# Replacements in a nanobody designed against an APC4 WD40 domain-containing protein

The target is an anaphase-promoting complex subunit 4 WD40 domain-containing protein.

Target sequence: MQHSSYHKKQVRMGLVLSSILLTGDEEELVLFWNKDKVRRYQIPVNRGDIVGRKLVIAGFDNRIRIYDVHSETGLQKVHVFVGHIMNIYNLMVIDDGIFASYSYDGTIRWWNIQVKTCFSFFNVLNV

Starting nanobody, numbered sequentially along the chain: QVQLVESGGGVVQPGRSLRLSCAASGSTFNILIQGWYRQAPGKQRELVASIFVANGGTNYADSVKGRFTISRDNSKNTMYLQMNSLKPEDTAVYYCYAILIIELNYYGAKYERYWGQGTQVTVSS

Predicted starting complex, target first:
Amino acid sequence: MQHSSYHKKQVRMGLVLSSILLTGDEEELVLFWNKDKVRRYQIPVNRGDIVGRKLVIAGFDNRIRIYDVHSETGLQKVHVFVGHIMNIYNLMVIDDGIFASYSYDGTIRWWNIQVKTCFSFFNVLNV
Amino acid sequence: QVQLVESGGGVVQPGRSLRLSCAASGSTFNILIQGWYRQAPGKQRELVASIFVANGGTNYADSVKGRFTISRDNSKNTMYLQMNSLKPEDTAVYYCYAILIIELNYYGAKYERYWGQGTQVTVSS
Repeated sequence: MQHSSYHKKQVRMGLVLSSILLTGDEEELVLFWNKDKVRRYQIPVNRGDIVGRKLVIAGFDNRIRIYDVHSETGLQKVHVFVGHIMNIYNLMVIDDGIFASYSYDGTIRWWNIQVKTCFSFFNVLNV
Repeated sequence: QVQLVESGGGVVQPGRSLRLSCAASGSTFNILIQGWYRQAPGKQRELVASIFVANGGTNYADSVKGRFTISRDNSKNTMYLQMNSLKPEDTAVYYCYAILIIELNYYGAKYERYWGQGTQVTVSS
């Protein structure tokens, strides 16, 4: 069975963390341990990546959500990064525990998930 | 076009200290991040510590937090790792690295990662 068949919308993310397959579309996130253990979450996914052994999700509300993924209990929200004022169209892992987010608000922001801060941003519209 | 030169590695007894240095030269004005990775025999290279050049923000692996301190002298483009209370499990080759922004415009950013050659740290009695 293809894992994309669990999604009614176009799959936007496919990642593996802790031997769990993580797939997301614009309406939901699905975790696959095996054929008999599957869990769905109502978490919209536009972009996602693994940063510092955590799941990072940008949906459609200008926020970036950080999750732990536990082998038995699944998803646990750790933090929400706030700063962007328009949709985020890309995420990029820069270094262990550090990622960049790119938004239609005309900014690039750099985030550190260990200290839970935006440590810098760049306004691309003023270049 | 950044060159990174490490120094300060060596052999020390458990509980002792070492200070690693990493001098950066070349086109250094666009360095975003500097830091240290390490690789022990038979293991994958792992982040030890990093520092953001613009604001001095630091990041540490859990295994070294409280024992290691990263710092930077912006006037010399030199980064330091103070390693206190060294343990046998800290034995590894330590690699200085830098991440540069090489392009930054309306469409996005490009990054390049540069590595030093590595310096051996051995903690044994």

All structures here came from a model, and their effects on binding were computed rather than measured.

## Mutant 1

F52Y + N59R + Y97P + Y111I was strongly disfavored by the calculation relative to the starting nanobody, the initial working design. In that design, F52 in CDR2 lay against target I98 and F119, and N59 hydrogen-bonded to target Q114 and the D96 backbone. In CDR3, Y97 bonded to target D95, and Y111 to target Y102 and W110. Proline and isoleucine cannot supply those tyrosine bonds, a plausible cost, but the mutant could not be placed reliably.

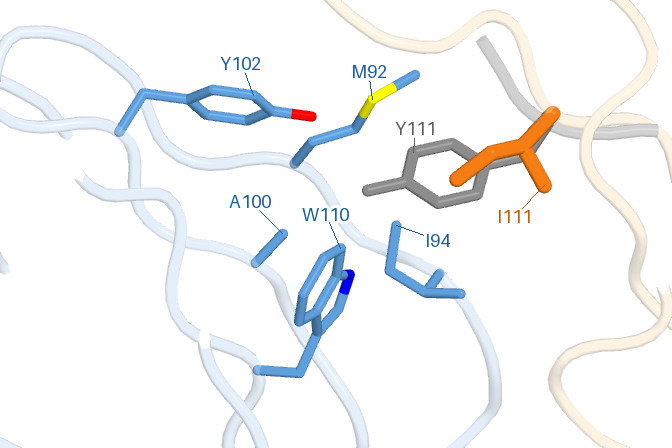
Y111I laid onto the earlier pose near target M92, I94, Y102 and W110, with the old side chain gray, the new one orange and the target blue. Only one of the repeated predictions is pictured each time, with dashes for its possible hydrogen bonds; the text follows the consensus of the predictions, so the two can differ.

## Mutant 2

N55Y + L104F made the nanobody much less likely to bind, by the model. N55 in CDR2 had hydrogen-bonded to the backbone of target F119, while L104 in CDR3 rested on target F122. Both replacements introduced larger, rigid rings that may have fitted poorly, although the new complex was too uncertain to show a clash.

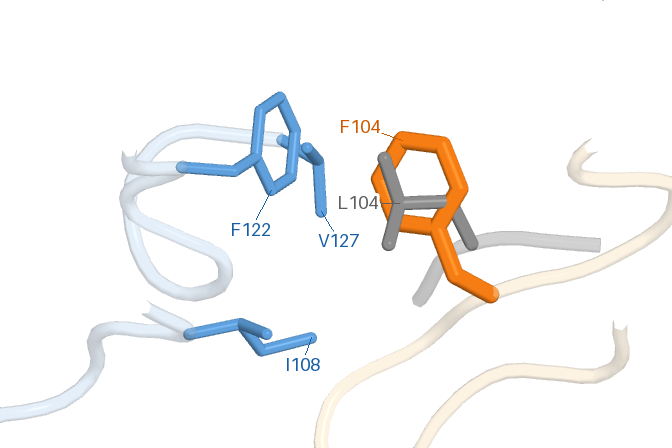
L104F beside target I108, F122 and V127.

## Mutant 3

For F52W + N59D + Y106H + R113L, predicted affinity was far lower, and no dependable pose emerged. R113 in CDR3 had formed a salt bridge with target D95, which leucine cannot do. N59D put a negative charge where the binder had approached the acidic target D96, possibly causing repulsion. The other replacements enlarged the ring facing target I98 and F119 and made the one facing V124 and L125 more polar.

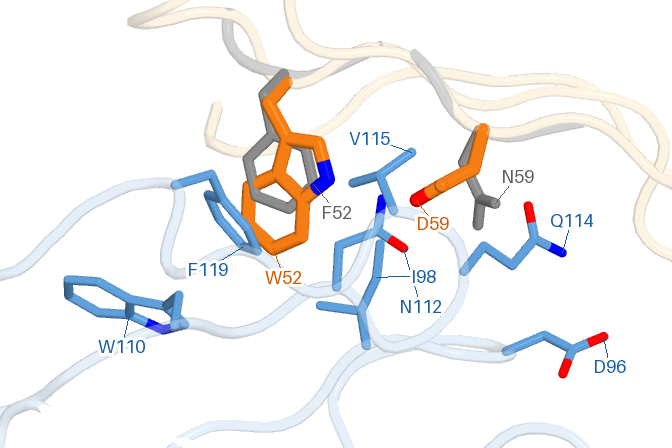
F52W and N59D laid onto the earlier pose near target D96, I98, Q114 and F119.

## Mutant 4

F52V + Y97G was predicted to weaken binding. Valine offered less surface than phenylalanine to target I98 and F119, and glycine removed the whole side chain that had touched and hydrogen-bonded to target D95. Either could have loosened the interface, but the modelled arrangement was too doubtful to say.

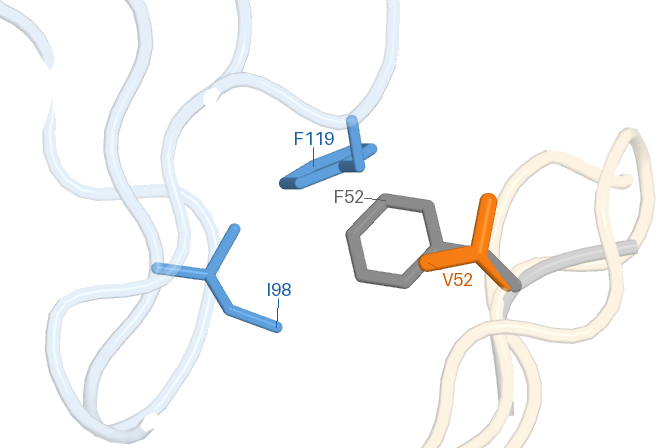
F52V laid onto the earlier pose beside target I98 and F119.

## Mutant 5

With S50N + A109I, predicted affinity was essentially unchanged. Both original side chains had only grazed the target. N50 in CDR2 now hydrogen-bonded to target D95, and I109 in CDR3 reached target Y102, I108 and W110. However, binder Y111 lost its hydrogen bond to target Y102, perhaps offsetting these additions. The starting nanobody remained the working design.

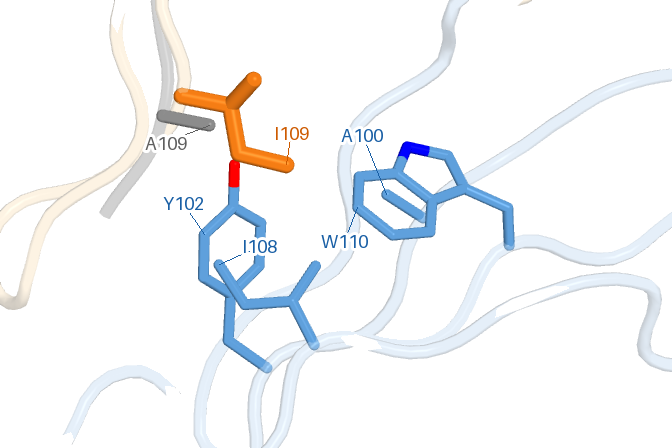
A109I among target A100, Y102, I108 and W110.

## Mutant 6

The predicted effect of L32R + Y97V + I99P + Y106F was strongly negative, leaving the binder's position unresolved. L32R brought a charge into CDR1 near the nonpolar target I94 and W110. Y97V removed a hydrogen-bonding partner of target D95, and I99P constrained the CDR3 backbone where isoleucine had met target I94 and D95. Y106F, facing target V124 and L125, removed only a hydroxyl and could not be judged separately.

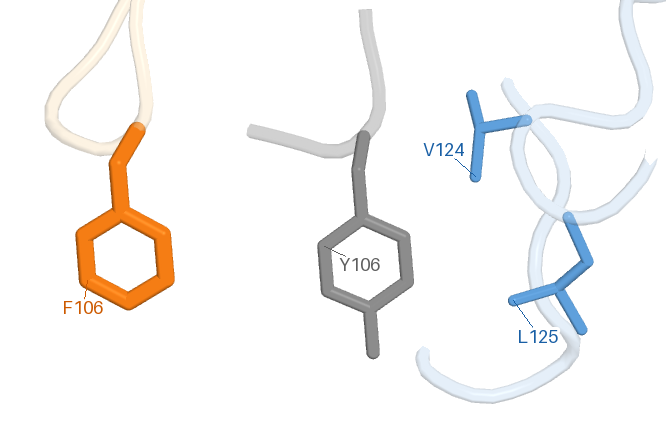
Y106F laid onto the earlier pose beside target V124 and L125.

## Mutant 7

T58L + Y106P + G108F + Y111I was predicted to weaken binding greatly. Binder T58 had been at the fringe of target N112, and binder G108 at the fringe of target Y102 and I108. Both grew larger, while the tyrosines serving target V124 and L125 and the patch around W110 disappeared. Adding proline and removing glycine may also have reshaped CDR3, though there was no trustworthy structure to confirm it.

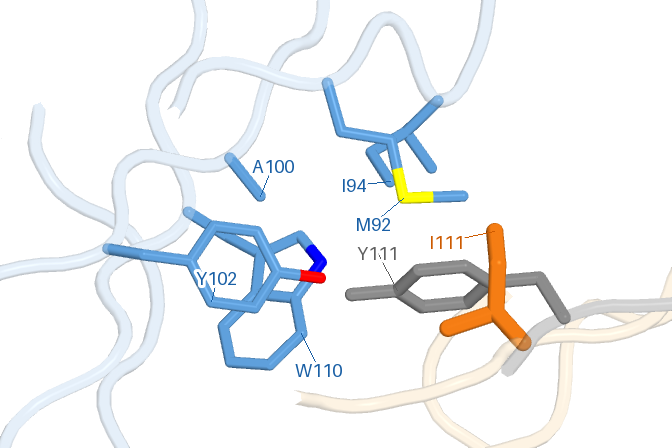
Y111I near target M92, I94, Y102 and W110.

## Mutant 8

The calculation heavily disfavored Y97D + I99S + A109I + Y111K and found no convincing placement. Y97D replaced a partner of target D95 with a like charge. I99S and Y111K put polar or charged groups where the binder had covered target I94. These seem likelier causes than A109I, which had been tolerated in mutant 5.

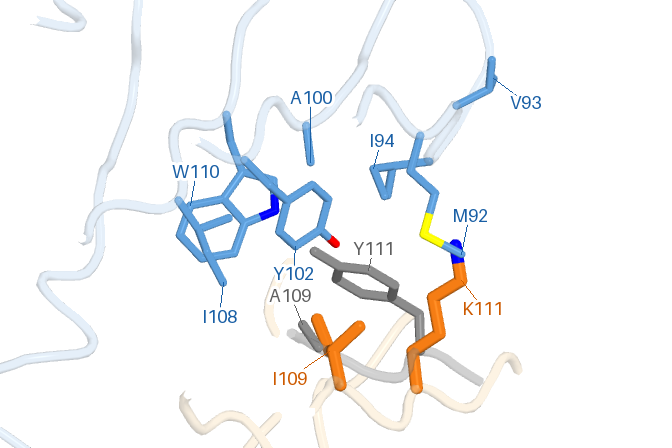
Y111K and A109I laid onto the earlier pose near target M92, I94, Y102, I108 and W110.

## Mutant 9

F52L + I101L was favored by the calculation and became the working design. L52 kept the contacts with target I98 and F119 and also touched N112. In CDR3, L101 lay against target W110 just as isoleucine had. Binder N59 gained a hydrogen bond to target N112, while binder N55 lost its bond to the F119 backbone. The changes clustered in CDR2, suggesting that leucine let this loop settle differently, but neither replacement was tested alone.

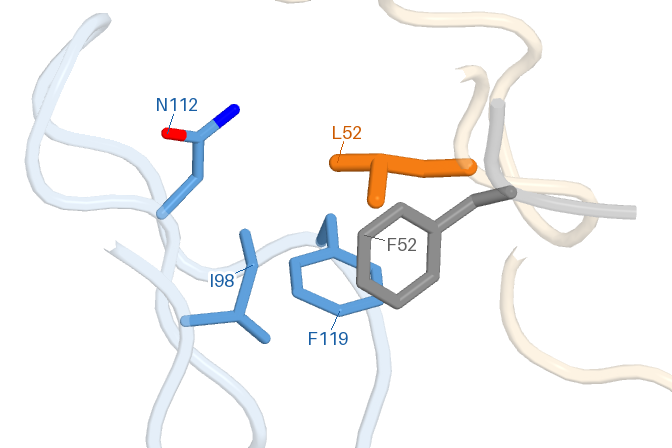
F52L beside target I98, N112 and F119.

## Mutant 10

Adding A54S + R113K to the new working design lowered predicted affinity sharply. A54 in CDR2 had only brushed target F119 and S120, and R113 had paired with target D95. Lysine keeps the positive charge but lacks arginine's flat, branched hydrogen-bonding group, which may matter here. With the mutant's pose uncertain, the cause remained open.

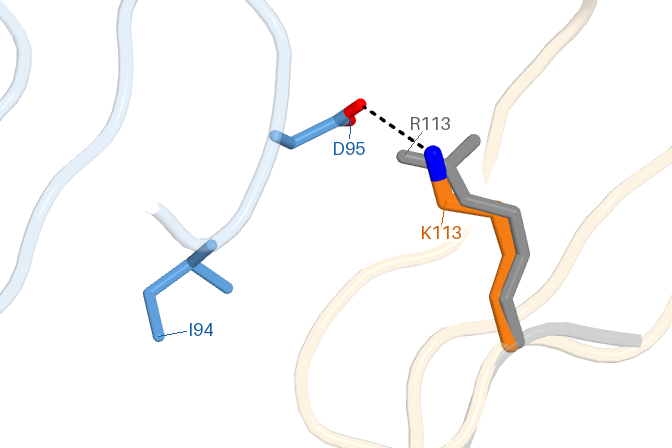
R113K near target I94 and D95.

## Mutant 11

L32S + Y97F + Y106V + Y111S was far less likely to bind, by the model. L32 had been resting on target F119, Y106 on V124 and L125, and Y111 on M92, I94 and W110, so shrinking them probably exposed nonpolar target surface. Y97F kept its ring but lost the hydroxyl needed to bond to target D95. The new contacts could not be established.

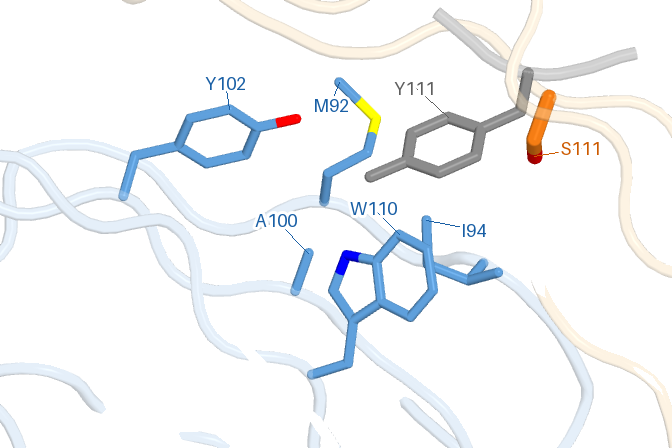
Y111S near target M92, I94, Y102 and W110.

## Mutant 12

L52N + A54S + L101I + Y106F was predicted to strengthen binding greatly and was carried forward as the working design. N52 gave up contact with target I98 but stayed against N112 and F119, and its amide hydrogen-bonded to N112. The new S54 hydroxyl reached the backbone of target F119. I101 restored the original residue against target W110, and F106 touched target V124 but no longer L125.

Nearby, binder T58 gained a backbone hydrogen bond to target N112, binder N59 traded its N112 bond for one to the D96 backbone, and binder L32 reached target W110. Small polar side chains in CDR2 thus appeared to suit the exposed polar groups on these target strands, though no single replacement can be credited. A54S and Y106F had both appeared in disfavored mutants, showing how a combination can mask an acceptable replacement.

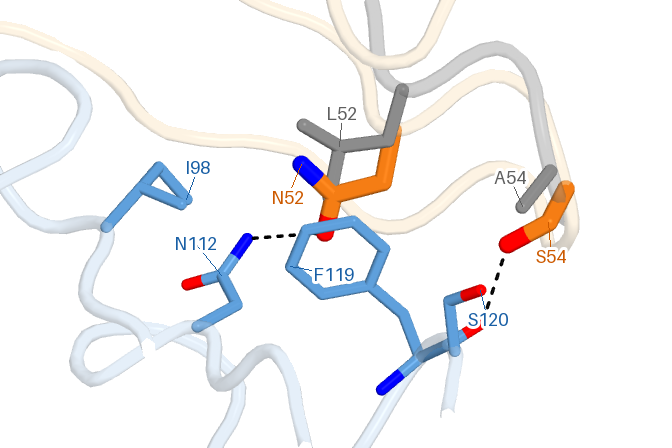
L52N and A54S beside target I98, N112, F119 and S120.

## Mutant 13

For Y97R + I99Y + Y111W + R113K, the predicted effect was strongly negative. R97 and K113 both formed salt bridges with target D95. Y99 hydrogen-bonded to D95 and spread to target I98, W110 and F119, while W111 bonded to the backbone of target I94 instead of to W110.

The binder shifted, however. Framework Y37 lost its bond to target D95, and in CDR1, I33 left target I98 and L32 moved from F119 to F122. The bulkier residues may have displaced a better fit, despite their new contacts.

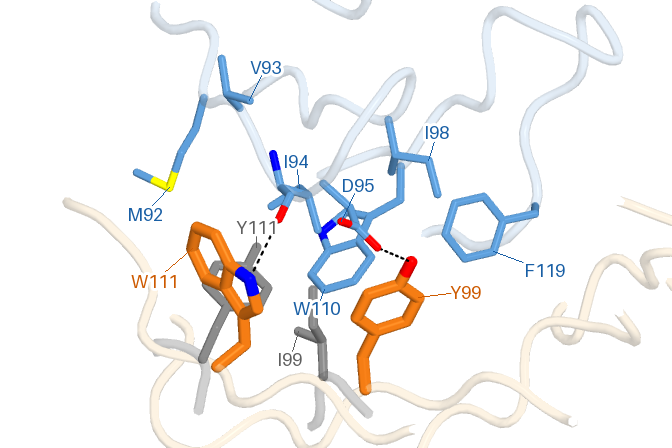
Y111W and I99Y among target M92, I94, D95, I98, W110 and F119.

## Mutant 14

G57R + T58S + G108N + A109K was strongly disfavored, with no well-defined complex predicted. Binder G57 had been at the edge of target N112 and V115, next to the T58 backbone bond to N112. Binder G108 and A109 had skimmed target Y102 and I108. Losing the glycines may have restricted both loops, and lysine seems a poor match for that largely nonpolar patch.

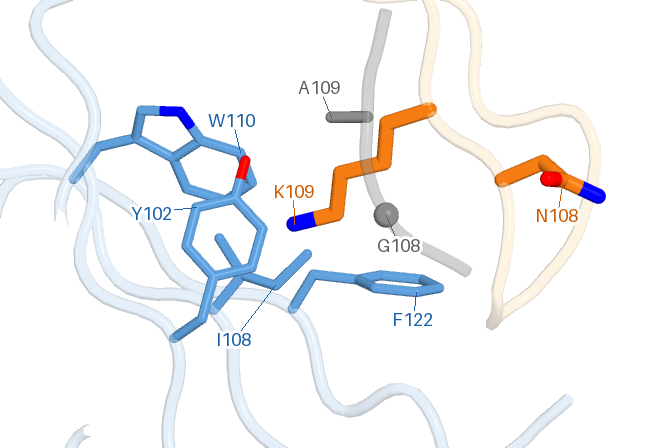
A109K and G108N laid onto the earlier pose near target Y102, I108, W110 and F122.

## Mutant 15

Predicted affinity fell steeply with N52F + E103G + F106L + R113K. F52 contacted target I98, W110, F119 and S120 but gave up the hydrogen bond to N112, which may have outweighed the broader contact. L106 touched target V124 and L125 and bonded through its backbone to Y89. K113 kept the salt bridge to target D95, and CDR3 position 103 had no consistent target contact before or after. The contacts did not fully explain the size of the drop.

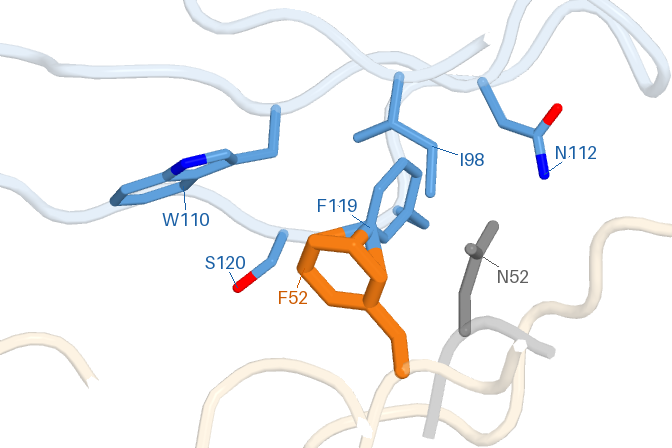
N52F among target I98, W110, N112, F119 and S120.

## Mutant 16

N52V + N55W left the nanobody much less likely to bind, by the model. V52 still touched target F119 but lost N112. W55 stayed against F119 and gained a bond to its backbone, yet binder S54 lost its own bond there. The link from binder T58 to target N112 and the contact of binder L32 with W110 also vanished. The pair apparently disrupted the CDR2 network that had formed in mutant 12.

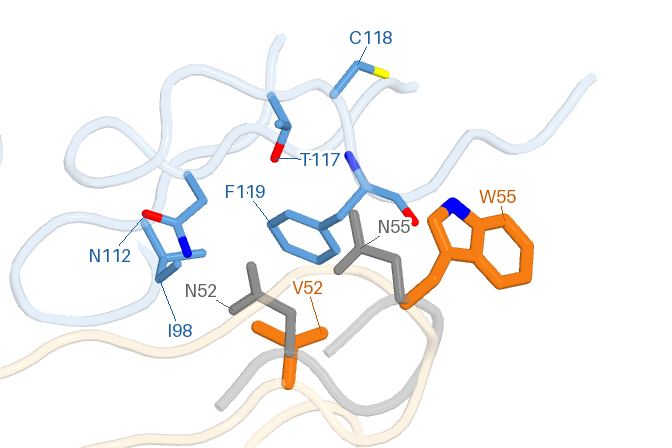
N52V and N55W near target I98, N112, T117 and F119.

## Mutant 17

T58E + N59F was predicted to weaken binding severely. T58 had bonded to target N112 through its backbone, which glutamate could in principle preserve. N59 had bonded to target Q114 and the D96 backbone, a role unavailable to a phenyl ring. Losing this polar contact with the target's loops is a plausible cause, although the mutant's orientation was unclear.

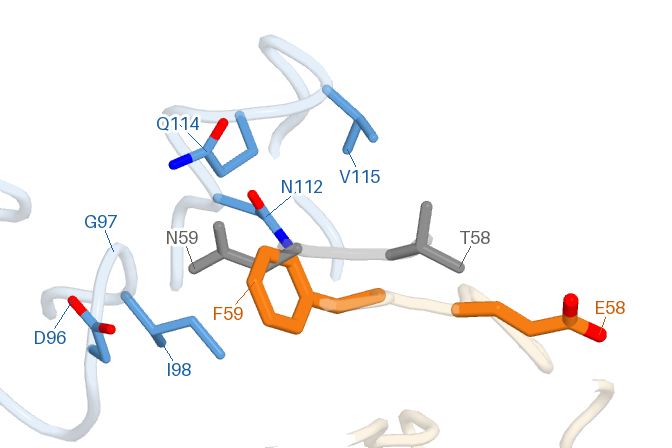
N59F and T58E near target D96, N112, Q114 and V115.

## Mutant 18

With N52Y + Y111V, predicted affinity was much lower, and the model settled on no reliable fit. Tyrosine was probably too long to reproduce the N52 bond to target N112. Valine could neither match the reach of Y111 across target M92, I94 and W110 nor hydrogen-bond to W110.

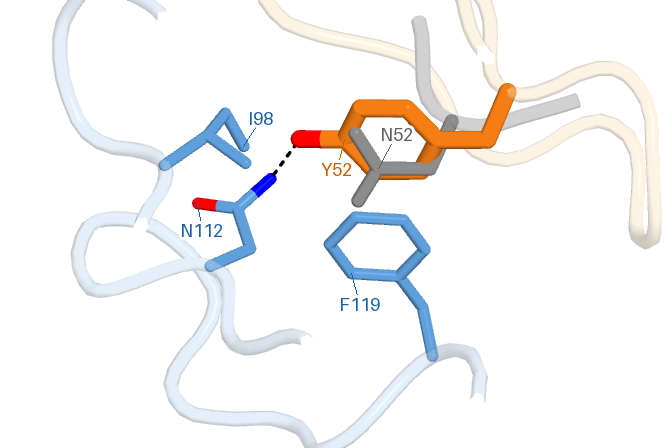
N52Y beside target I98, N112 and F119.

## The resulting design and what the target wants

Mutant 12 was the best design overall, differing from the start by F52N + A54S + Y106F. Its predicted affinity was far higher, although the modelled interface carried only moderate confidence.

Final sequence: QVQLVESGGGVVQPGRSLRLSCAASGSTFNILIQGWYRQAPGKQRELVASINVSNGGTNYADSVKGRFTISRDNSKNTMYLQMNSLKPEDTAVYYCYAILIIELNFYGAKYERYWGQGTQVTVSS

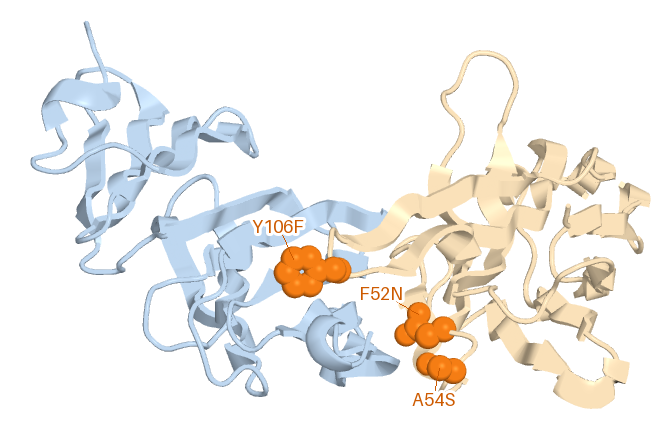
The final complex, with the target pale blue, the binder pale orange and the side chains that differ from the start as orange spheres.

The predictions favor compact polar residues in CDR2: N52 for target N112, S54 for the F119 backbone, and N59 for Q114 and the D96 backbone, supported by backbone bonds from binder T58 and Y60. Around target D95, they favor keeping the hydrogen-bond donors Y37 and Y97 and the positive charge of R113.

The target's nonpolar surface appears to want aliphatic or aromatic partners: binder L32 and I101 at W110, I33 at I98, I99 at I94, L104 at F122, and F106 at V124. Binder Y111 supplies both a ring over target M92, I94 and W110 and a hydrogen bond to W110.

Because replacements always came in groups, the warnings apply to combinations. The predictions argue against those that introduce large rings at binder 52 or 55, put proline in CDR3, place acids near target D95 or D96, or replace Y97, Y111 or R113. Extra contacts brought no predicted benefit when they came with a shifted pose or a broken CDR2 hydrogen-bond network.